The target is a DUF3467 domain-containing protein from a Marinimicrobia bacterium.

Target sequence: MEEKGQMKQLKIEIPKEVAEGKYSNFTVISHSPAEFVIDFARIMPGQNQAVVQTRVILTPIHAKTLLLTLMDNINKFEQKFGEIRIPEKEMNIPFSPDNELPN

Starting minibinder sequence: DNYYISIAADLPPSFSLEEQLEMVELIRSAIRDWARQNGVEDVPDYLRIIEALEERIEELEEEIEEEQ

Backbone model:
Amino acid sequence: MEEKGQMKQLKIEIPKEVAEGKYSNFTVISHSPAEFVIDFARIMPGQNQAVVQTRVILTPIHAKTLLLTLMDNINKFEQKFGEIRIPEKEMNIPFSPDNELPN
Amino acid sequence: DNYYISIAADLPPSFSLEEQLEMVELIRSAIRDWARQNGVEDVPDYLRIIEALEERIEELEEEIEEEQ
């Protein structure tokens, strides 16, 4: 390992401010041809605003790999703990009509 | 036609109908402001989102009235 001095190990570091994490219960996803933007927001009853906790900008390729990676992780969760049931009243507004052709 | 929008929000069943209504109204207001800031008020996805939110508001208002 150490004998390959030109190779650097990839290290994931989590700064203290990031380690606390952000709660999000409201998400806006948008895209143009060049990029996807995900706004992770928090909304609560009794508050007059939705507060964006973080904005993430992704290339279209990375947005697609994120979707696939998340789906795989969710499948593993469901295999161990059972199906995640989405409540009937949760808002999932369509990102595209079912009958539209892919770009 | 080159700009697309999707949203998702949690409305847990533990919230009262009035709390759910308040949240959906807040989501509608937030999306309107967001769309204005991004110059996308004429995007079809935005219009569909607003329509769906308004339908949900009407449903919740009817449910609340029926509980009265």

All structures, and all judgments of whether a change helps or harms binding, come from computation rather than measurement.

Variant 1 combines S6H in the binder's strand with E63A in its second helix. The starting design, which serves as the reference, cannot be placed reliably on the target, so neither original residue has known partners. The pair is disfavored by the calculation. The variant's placement is also uncertain, leaving no structural explanation.

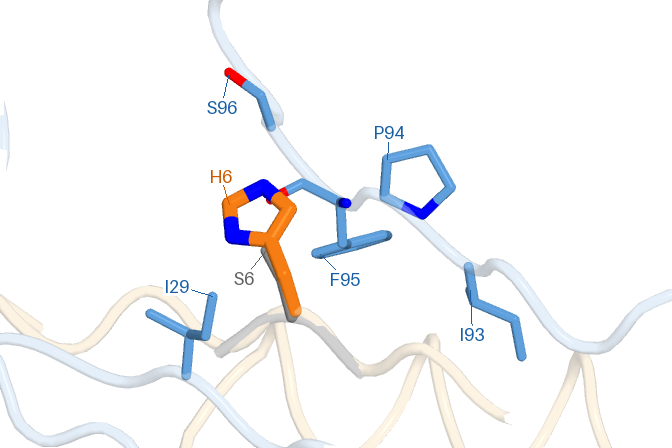
S6H near target Ile29, Ile93 and Phe95, with the old side chain gray, the new one orange and target residues blue. Only one of the repeated predictions is pictured each time, with dashes for its possible hydrogen bonds; the discussion ignores those that don't recur across predictions.

Variant 2 introduces A9F in the strand and M23L in the first helix, again at positions without assignable contacts. The prediction is essentially unchanged. Adding an aromatic ring and exchanging one hydrophobic side chain for another yields no defined complex, and neither is kept.

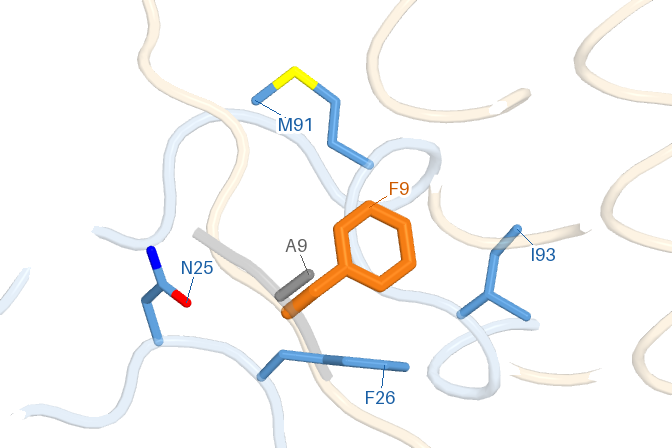
A9F near target Asn25, Phe26 and Met91.

In variant 3, I27A shortens a first-helix residue whose partners are unknown. It underperforms in silico. No dependable pose emerges, though the lost hydrophobic bulk could matter to either the fold or an interface.

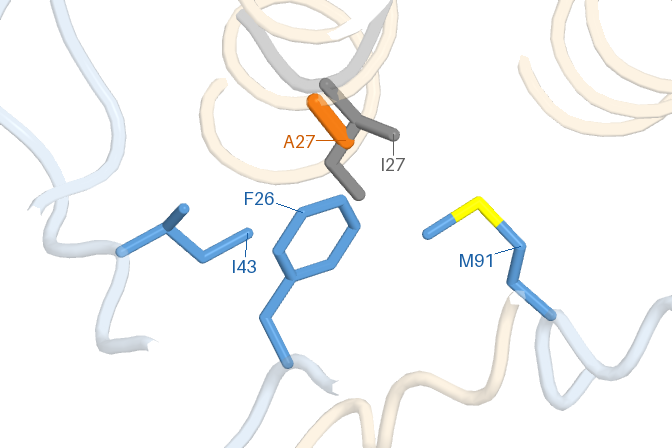
I27A near target Phe26, Ile43 and Met91.

Variant 4 carries N2Q near the amino terminus, S6I and I7Q in the strand, and L26Y in the first helix, all without established contacts. The predicted effect is negative. The binding mode remains unresolved, and no single substitution can be blamed.

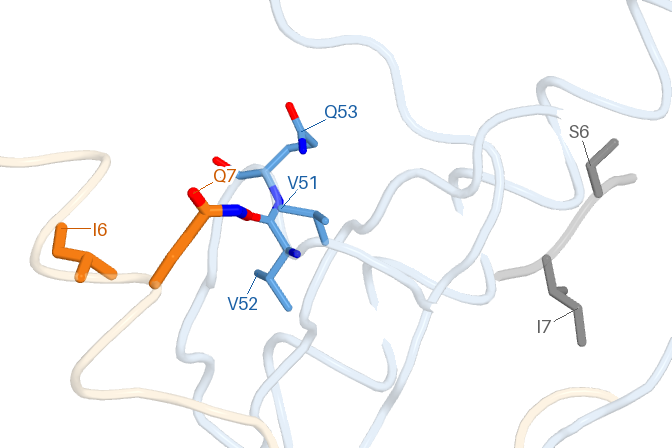
I7Q and S6I near target Val51, Val52 and Gln53, with the old binder superposed on the new pose.

Variant 5 makes A30P within the first helix, where Ala30 has no known partner. It is inferior by the score. Its position on the target is undetermined, but proline lacks the amide hydrogen needed for helical hydrogen bonding and may disturb the fold.

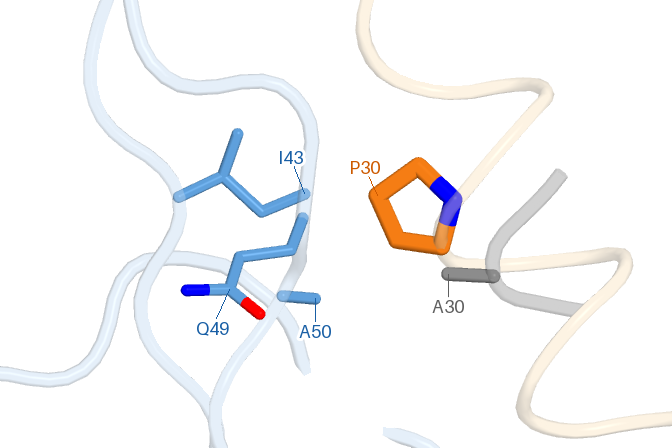
A30P near target Ile43, Gln49 and Ala50.

Variant 6 enlarges strand residues through Y4W, A8I and A9L, and adds E63D in the second helix. The original contacts are again unknown. The set is predicted to weaken binding. There is no reliable pose to say why, and the starting design remains the reference.

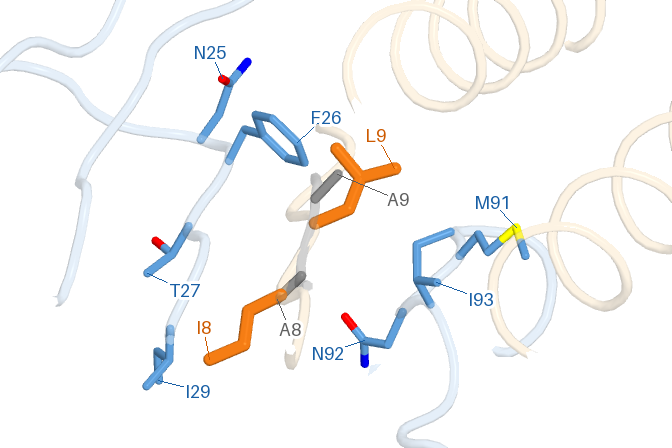
A9L and A8I near target Asn25, Phe26 and Thr27.

Variant 7 alters the strand with Y4G and D10E, neither original residue having defined partners. It outperforms in silico and becomes the reference. A credible complex now appears, with backbone hydrogen bonds from Gly4 to target His31 and from Glu10 to target Asn25. Glu10 also rests against Asn25 and makes a backbone hydrogen bond to target Glu90. The binder apparently extends a target β-sheet. Removing the tyrosine ring might ease that pairing, but the two substitutions are not separated.

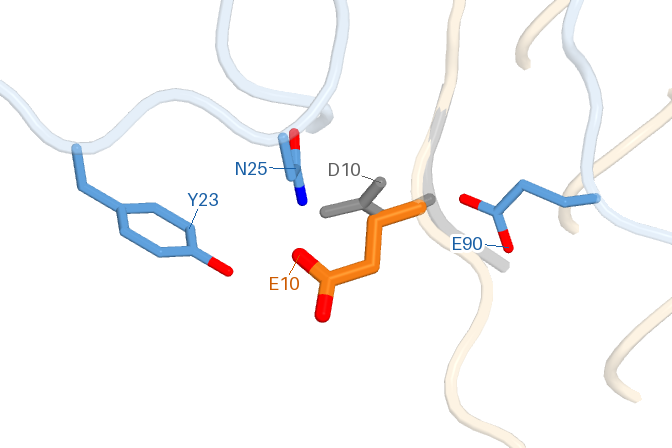
D10E near target Tyr23, Asn25 and Glu90.

Variant 8 places I7R and A8F in the strand. Ile7 lies against target Phe26 and Val28 and pairs through its backbone with target Ile93, while Ala8 pairs with target Thr27. The calculation strongly disfavors the change. The defined pose disappears, plausibly because a charge enters a hydrophobic patch, a bulky ring crowds the paired strands, or both.

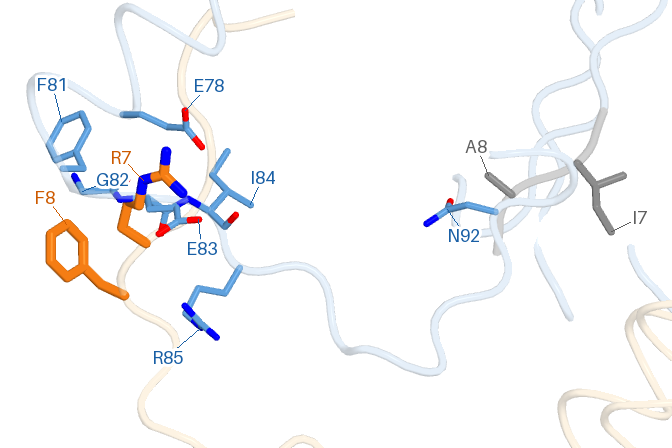
I7R and A8F near target Phe81, Ile84 and Arg85, with the variant superposed on the earlier design's pose.

Variant 9 joins L11I, in the loop after the strand, to E59K in the second helix. Leu11 only grazes target Lys89, Glu90 and Met91, and Glu59 has no persistent partner. The predicted effect is positive, and both are carried forward. Ile11 settles against Lys89 and binder Pro13 gains a backbone hydrogen bond to it, while Ile7 and Glu10 add packing with target Ile93 and Glu90, respectively. Since Lys59 makes no lasting contact, a better-seated loop is the likelier cause.

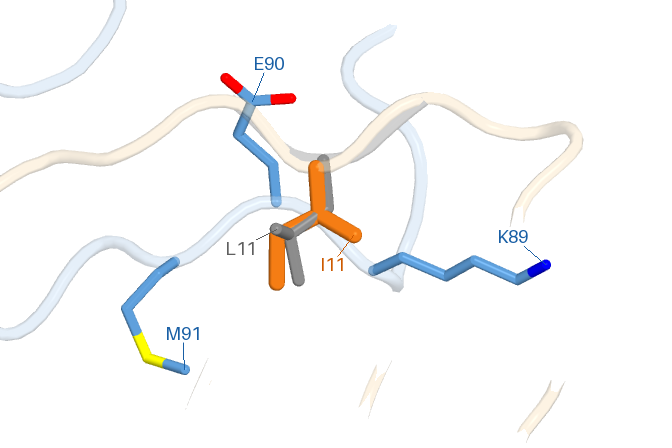
L11I near target Lys89, Glu90 and Met91.

Variant 10 contains only I31M, at a first-helix position touching target Val28. It is superior by the score and replaces the reference. Met31 reaches target Phe26 as well as Val28, suggesting that a longer, flexible side chain covers this hydrophobic surface better. The gain comes despite Ile11 and Pro13 losing their contacts with target Lys89.

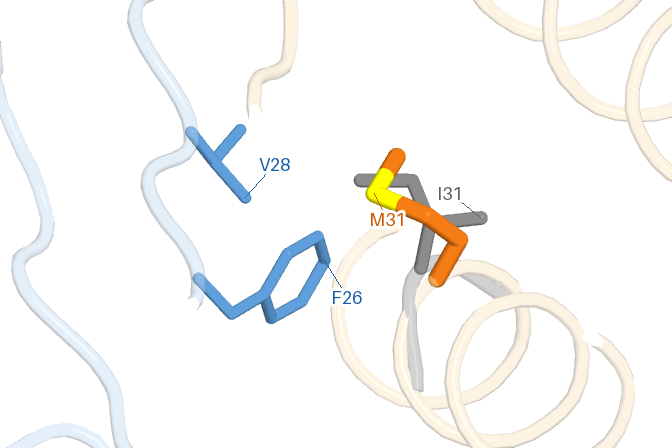
I31M near target Phe26 and Val28.

Variant 11 has Q20H in the first helix and R56K in the second. Gln20 lacks a stable partner, whereas Arg56 hydrogen-bonds to the backbone of target Lys89 and Glu90 and leans on target Met91. The calculation finds little difference, and the reference stands. Lys56 loses these interactions, but His20, Ile11, Pro13 and Phe15 of the binder all engage Lys89, so gains may offset losses.

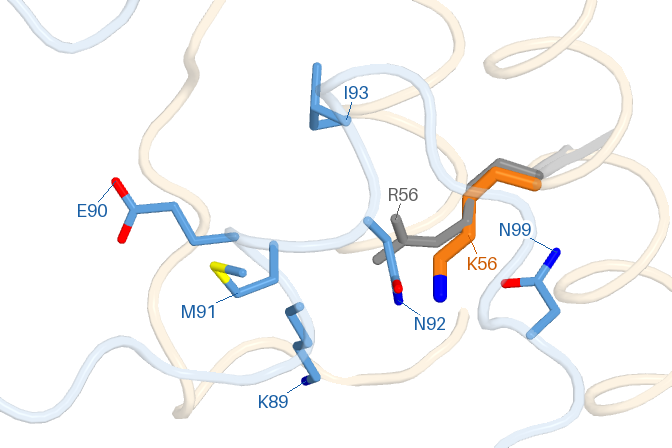
R56K near target Lys89, Glu90 and Met91.

Variant 12 combines Y3R, Q20K, L26I and A52R. Tyr3, just before the strand, touches target Ser30, and first-helix Leu26 touches target Ile43, Pro45 and Asn48. Gln20 and second-helix Ala52 are not steadily engaged. The set is predicted to strengthen binding and is adopted. Arg3 merely brushes target His31, but Lys20 meets target Met91, Arg52 meets Pro94, and Ile26 adds Gln49. The long aliphatic stems of lysine and arginine may usefully widen the interface, although the credit is shared.

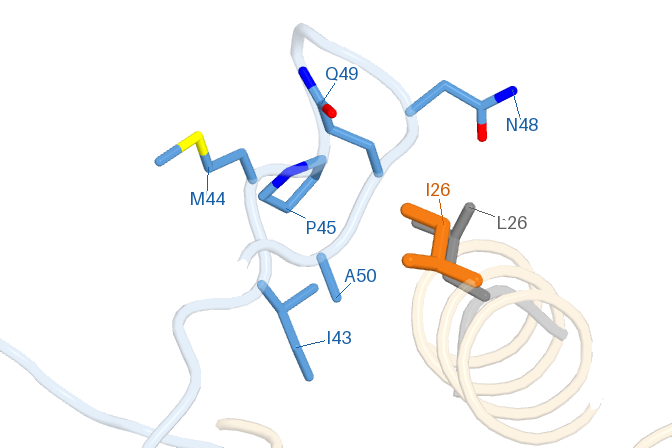
L26I near target Ile43, Pro45, Asn48 and Gln49.

Variant 13 introduces A8N, A9I, K20I and W34F. Ala8 pairs with target Thr27, Ala9 touches Phe26, and Lys20 touches Met91. Trp34, in the first helix, covers target Val28 and Ser30 and hydrogen-bonds to Asp39. The variant underperforms by a wide margin in silico. It can no longer be placed reliably. Phenylalanine cannot donate the indole hydrogen bond, and larger strand residues may fit poorly, but the cause is not isolated.

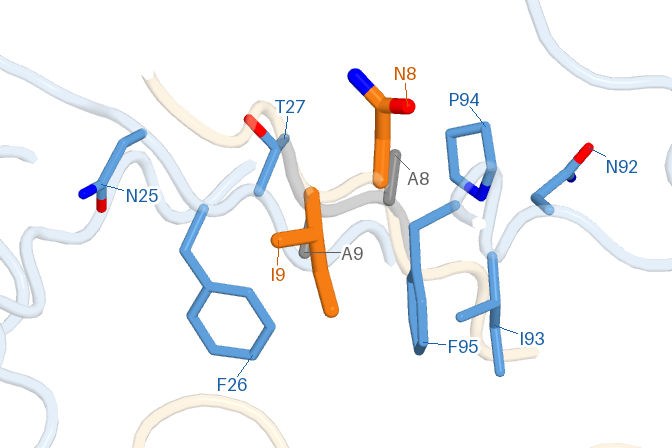
A9I and A8N near target Asn25, Phe26 and Thr27.

Variant 14 pairs M31P with L53F. Met31 covers target Phe26 and Val28, and second-helix Leu53 contacts target Ile93. The predicted effect is strongly negative. Pro31 loses steady contact and Phe53 moves to target Phe95, while Ile26 leaves target Pro45 and Arg56 loses its bond to Glu90. New contacts from binder Ile5, Phe15 and Glu19 do not compensate. Proline probably both distorts the helix and removes useful packing.

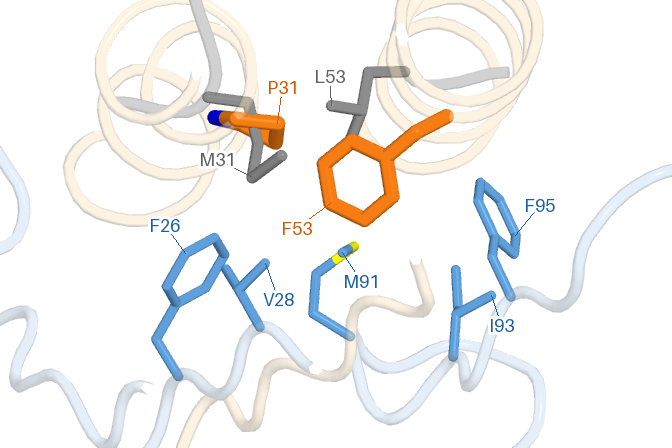
L53F and M31P near target Phe26, Val28, Ile93 and Phe95.

Variant 15 comprises A8N, I11M, M23L and V24Q. Ala8 pairs with target Thr27, Ile11 touches Met91, Met23 spans Ile43 and Pro45, and Val24 lightly contacts Ile93. It is far inferior by the score. Asn8 preserves the backbone pairing, but the pose shifts: Met11 only skims target Glu90, Leu23 keeps just Ile43, and Gln24 disengages. Lys20 also leaves Met91, and Arg56 loses its bond to Glu90. Widespread loosening may explain the decline.

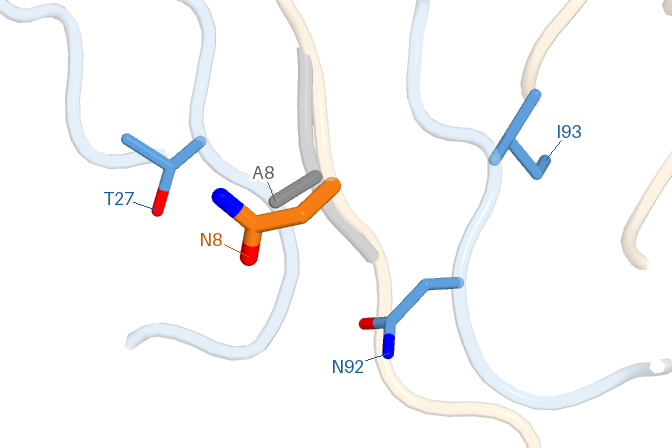
A8N near target Thr27, Asn92 and Ile93.

Variant 16 shortens strand residues with I7V and E10D. Ile7 now contacts target Phe26, Val28, Ile93 and Pro94, and Glu10 pairs with target Asn25. The combination is predicted to weaken binding. Asp10 maintains the pairing and adds packing against Asn25, whereas Val7 retains only Phe26. Elsewhere, Ala30 gains target Phe26 and Ile26 loses Gln49. An underfilled hydrophobic site at position 7 is the likeliest explanation.

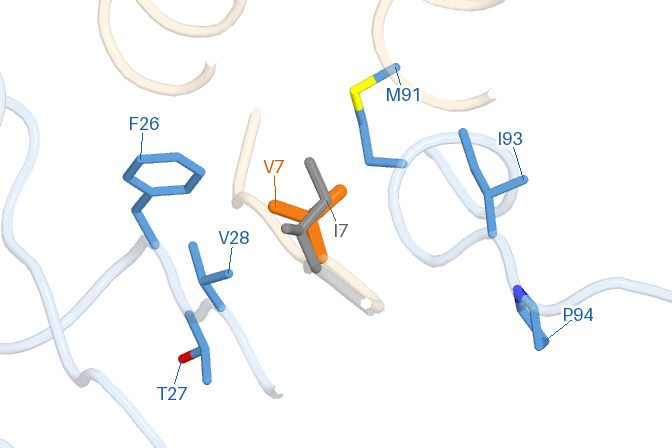
I7V near target Phe26, Val28, Ile93 and Pro94.

Variant 17 restores starting residues through I26L and K59E. Ile26 contacts target Ile43, Pro45, Asn48 and Gln49, while Lys59 has no regular partner. The predicted effect is neutral, and the reference is retained. Leu26 gives up only Gln49, Glu59 stays unengaged, and Lys20 loses target Met91. This suggests that the earlier gains owe little to positions 26 and 59.

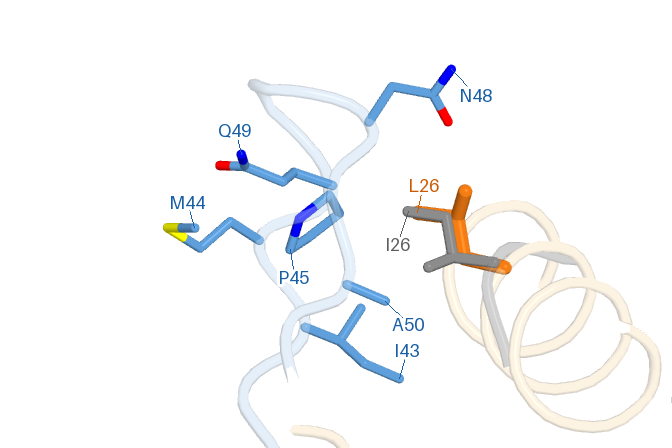
I26L near target Ile43, Pro45, Asn48 and Gln49.

Variant 18 carries P12F in the loop and I49W in the second helix. Pro12 has no consistent partner, and Ile49 sits against target Phe95. The pair is heavily disfavored by the calculation. Neither aromatic residue finds steady contact, and Met23 loses target Pro45, although Glu10 gains a hydrogen bond to target Tyr23. Tryptophan may be too large for its site, and replacing proline may loosen the loop.

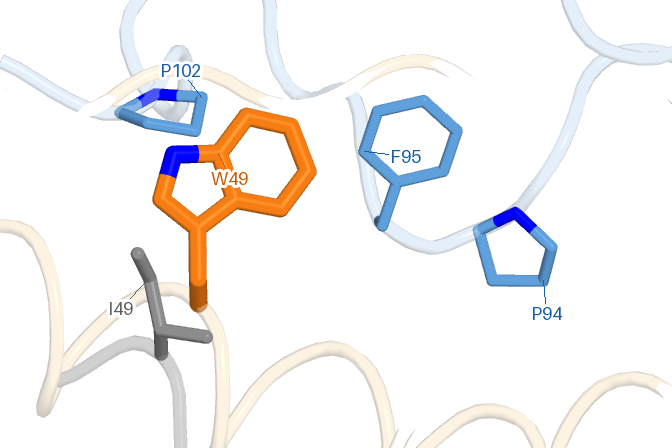
I49W near target Pro94, Phe95 and Pro102.

The best design overall is variant 12, which accumulates Y3R, Y4G, D10E, L11I, Q20K, L26I, I31M, A52R and E59K. It is far superior to the start by the score, and its modelled interface is confident.

Final sequence: DNRGISIAAEIPPSFSLEEKLEMVEIIRSAMRDWARQNGVEDVPDYLRIIERLEERIEKLEEEIEEEQ

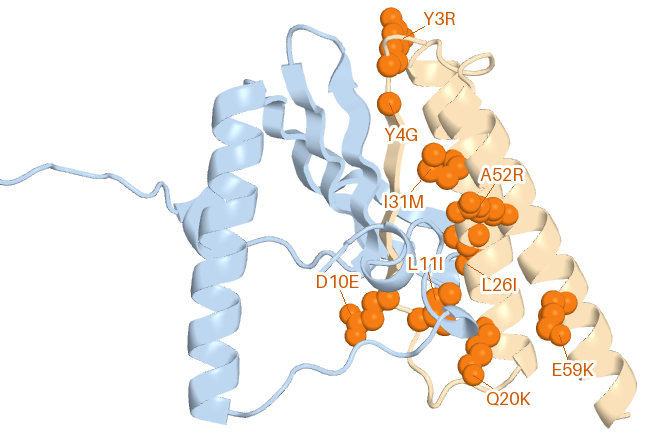
The final complex, with the target pale blue, the binder pale orange and side chains that differ from the start as orange spheres.

The predictions favor a binder strand whose positions 4, 6, 8 and 10 pair through the backbone with target His31, Ile29, Thr27 and Asn25. Hydrophobic side chains build on this pairing: Ile7 bridges target Phe26, Val28, Ile93 and Pro94, Met31 covers Phe26 and Val28, and binder Met23, Ile26 and Ile27 gather around target Ile43. Binder Ile49 and Leu53 meet target Phe95 and Ile93, and Ile11 meets Met91. Polar support comes from Trp34 to target Asp39, Asn38 to Arg55, and Arg56 to the Glu90 backbone, with the long side chains of Lys20 and Arg52 adding packing.

Position 26 appears to accept leucine or isoleucine, and position 59 either charge. Although mostly tested in combination, the changes to avoid are a smaller or polar residue at position 7, anything larger than alanine at 8, proline within the first helix, and bulky aromatics at 49 or 53.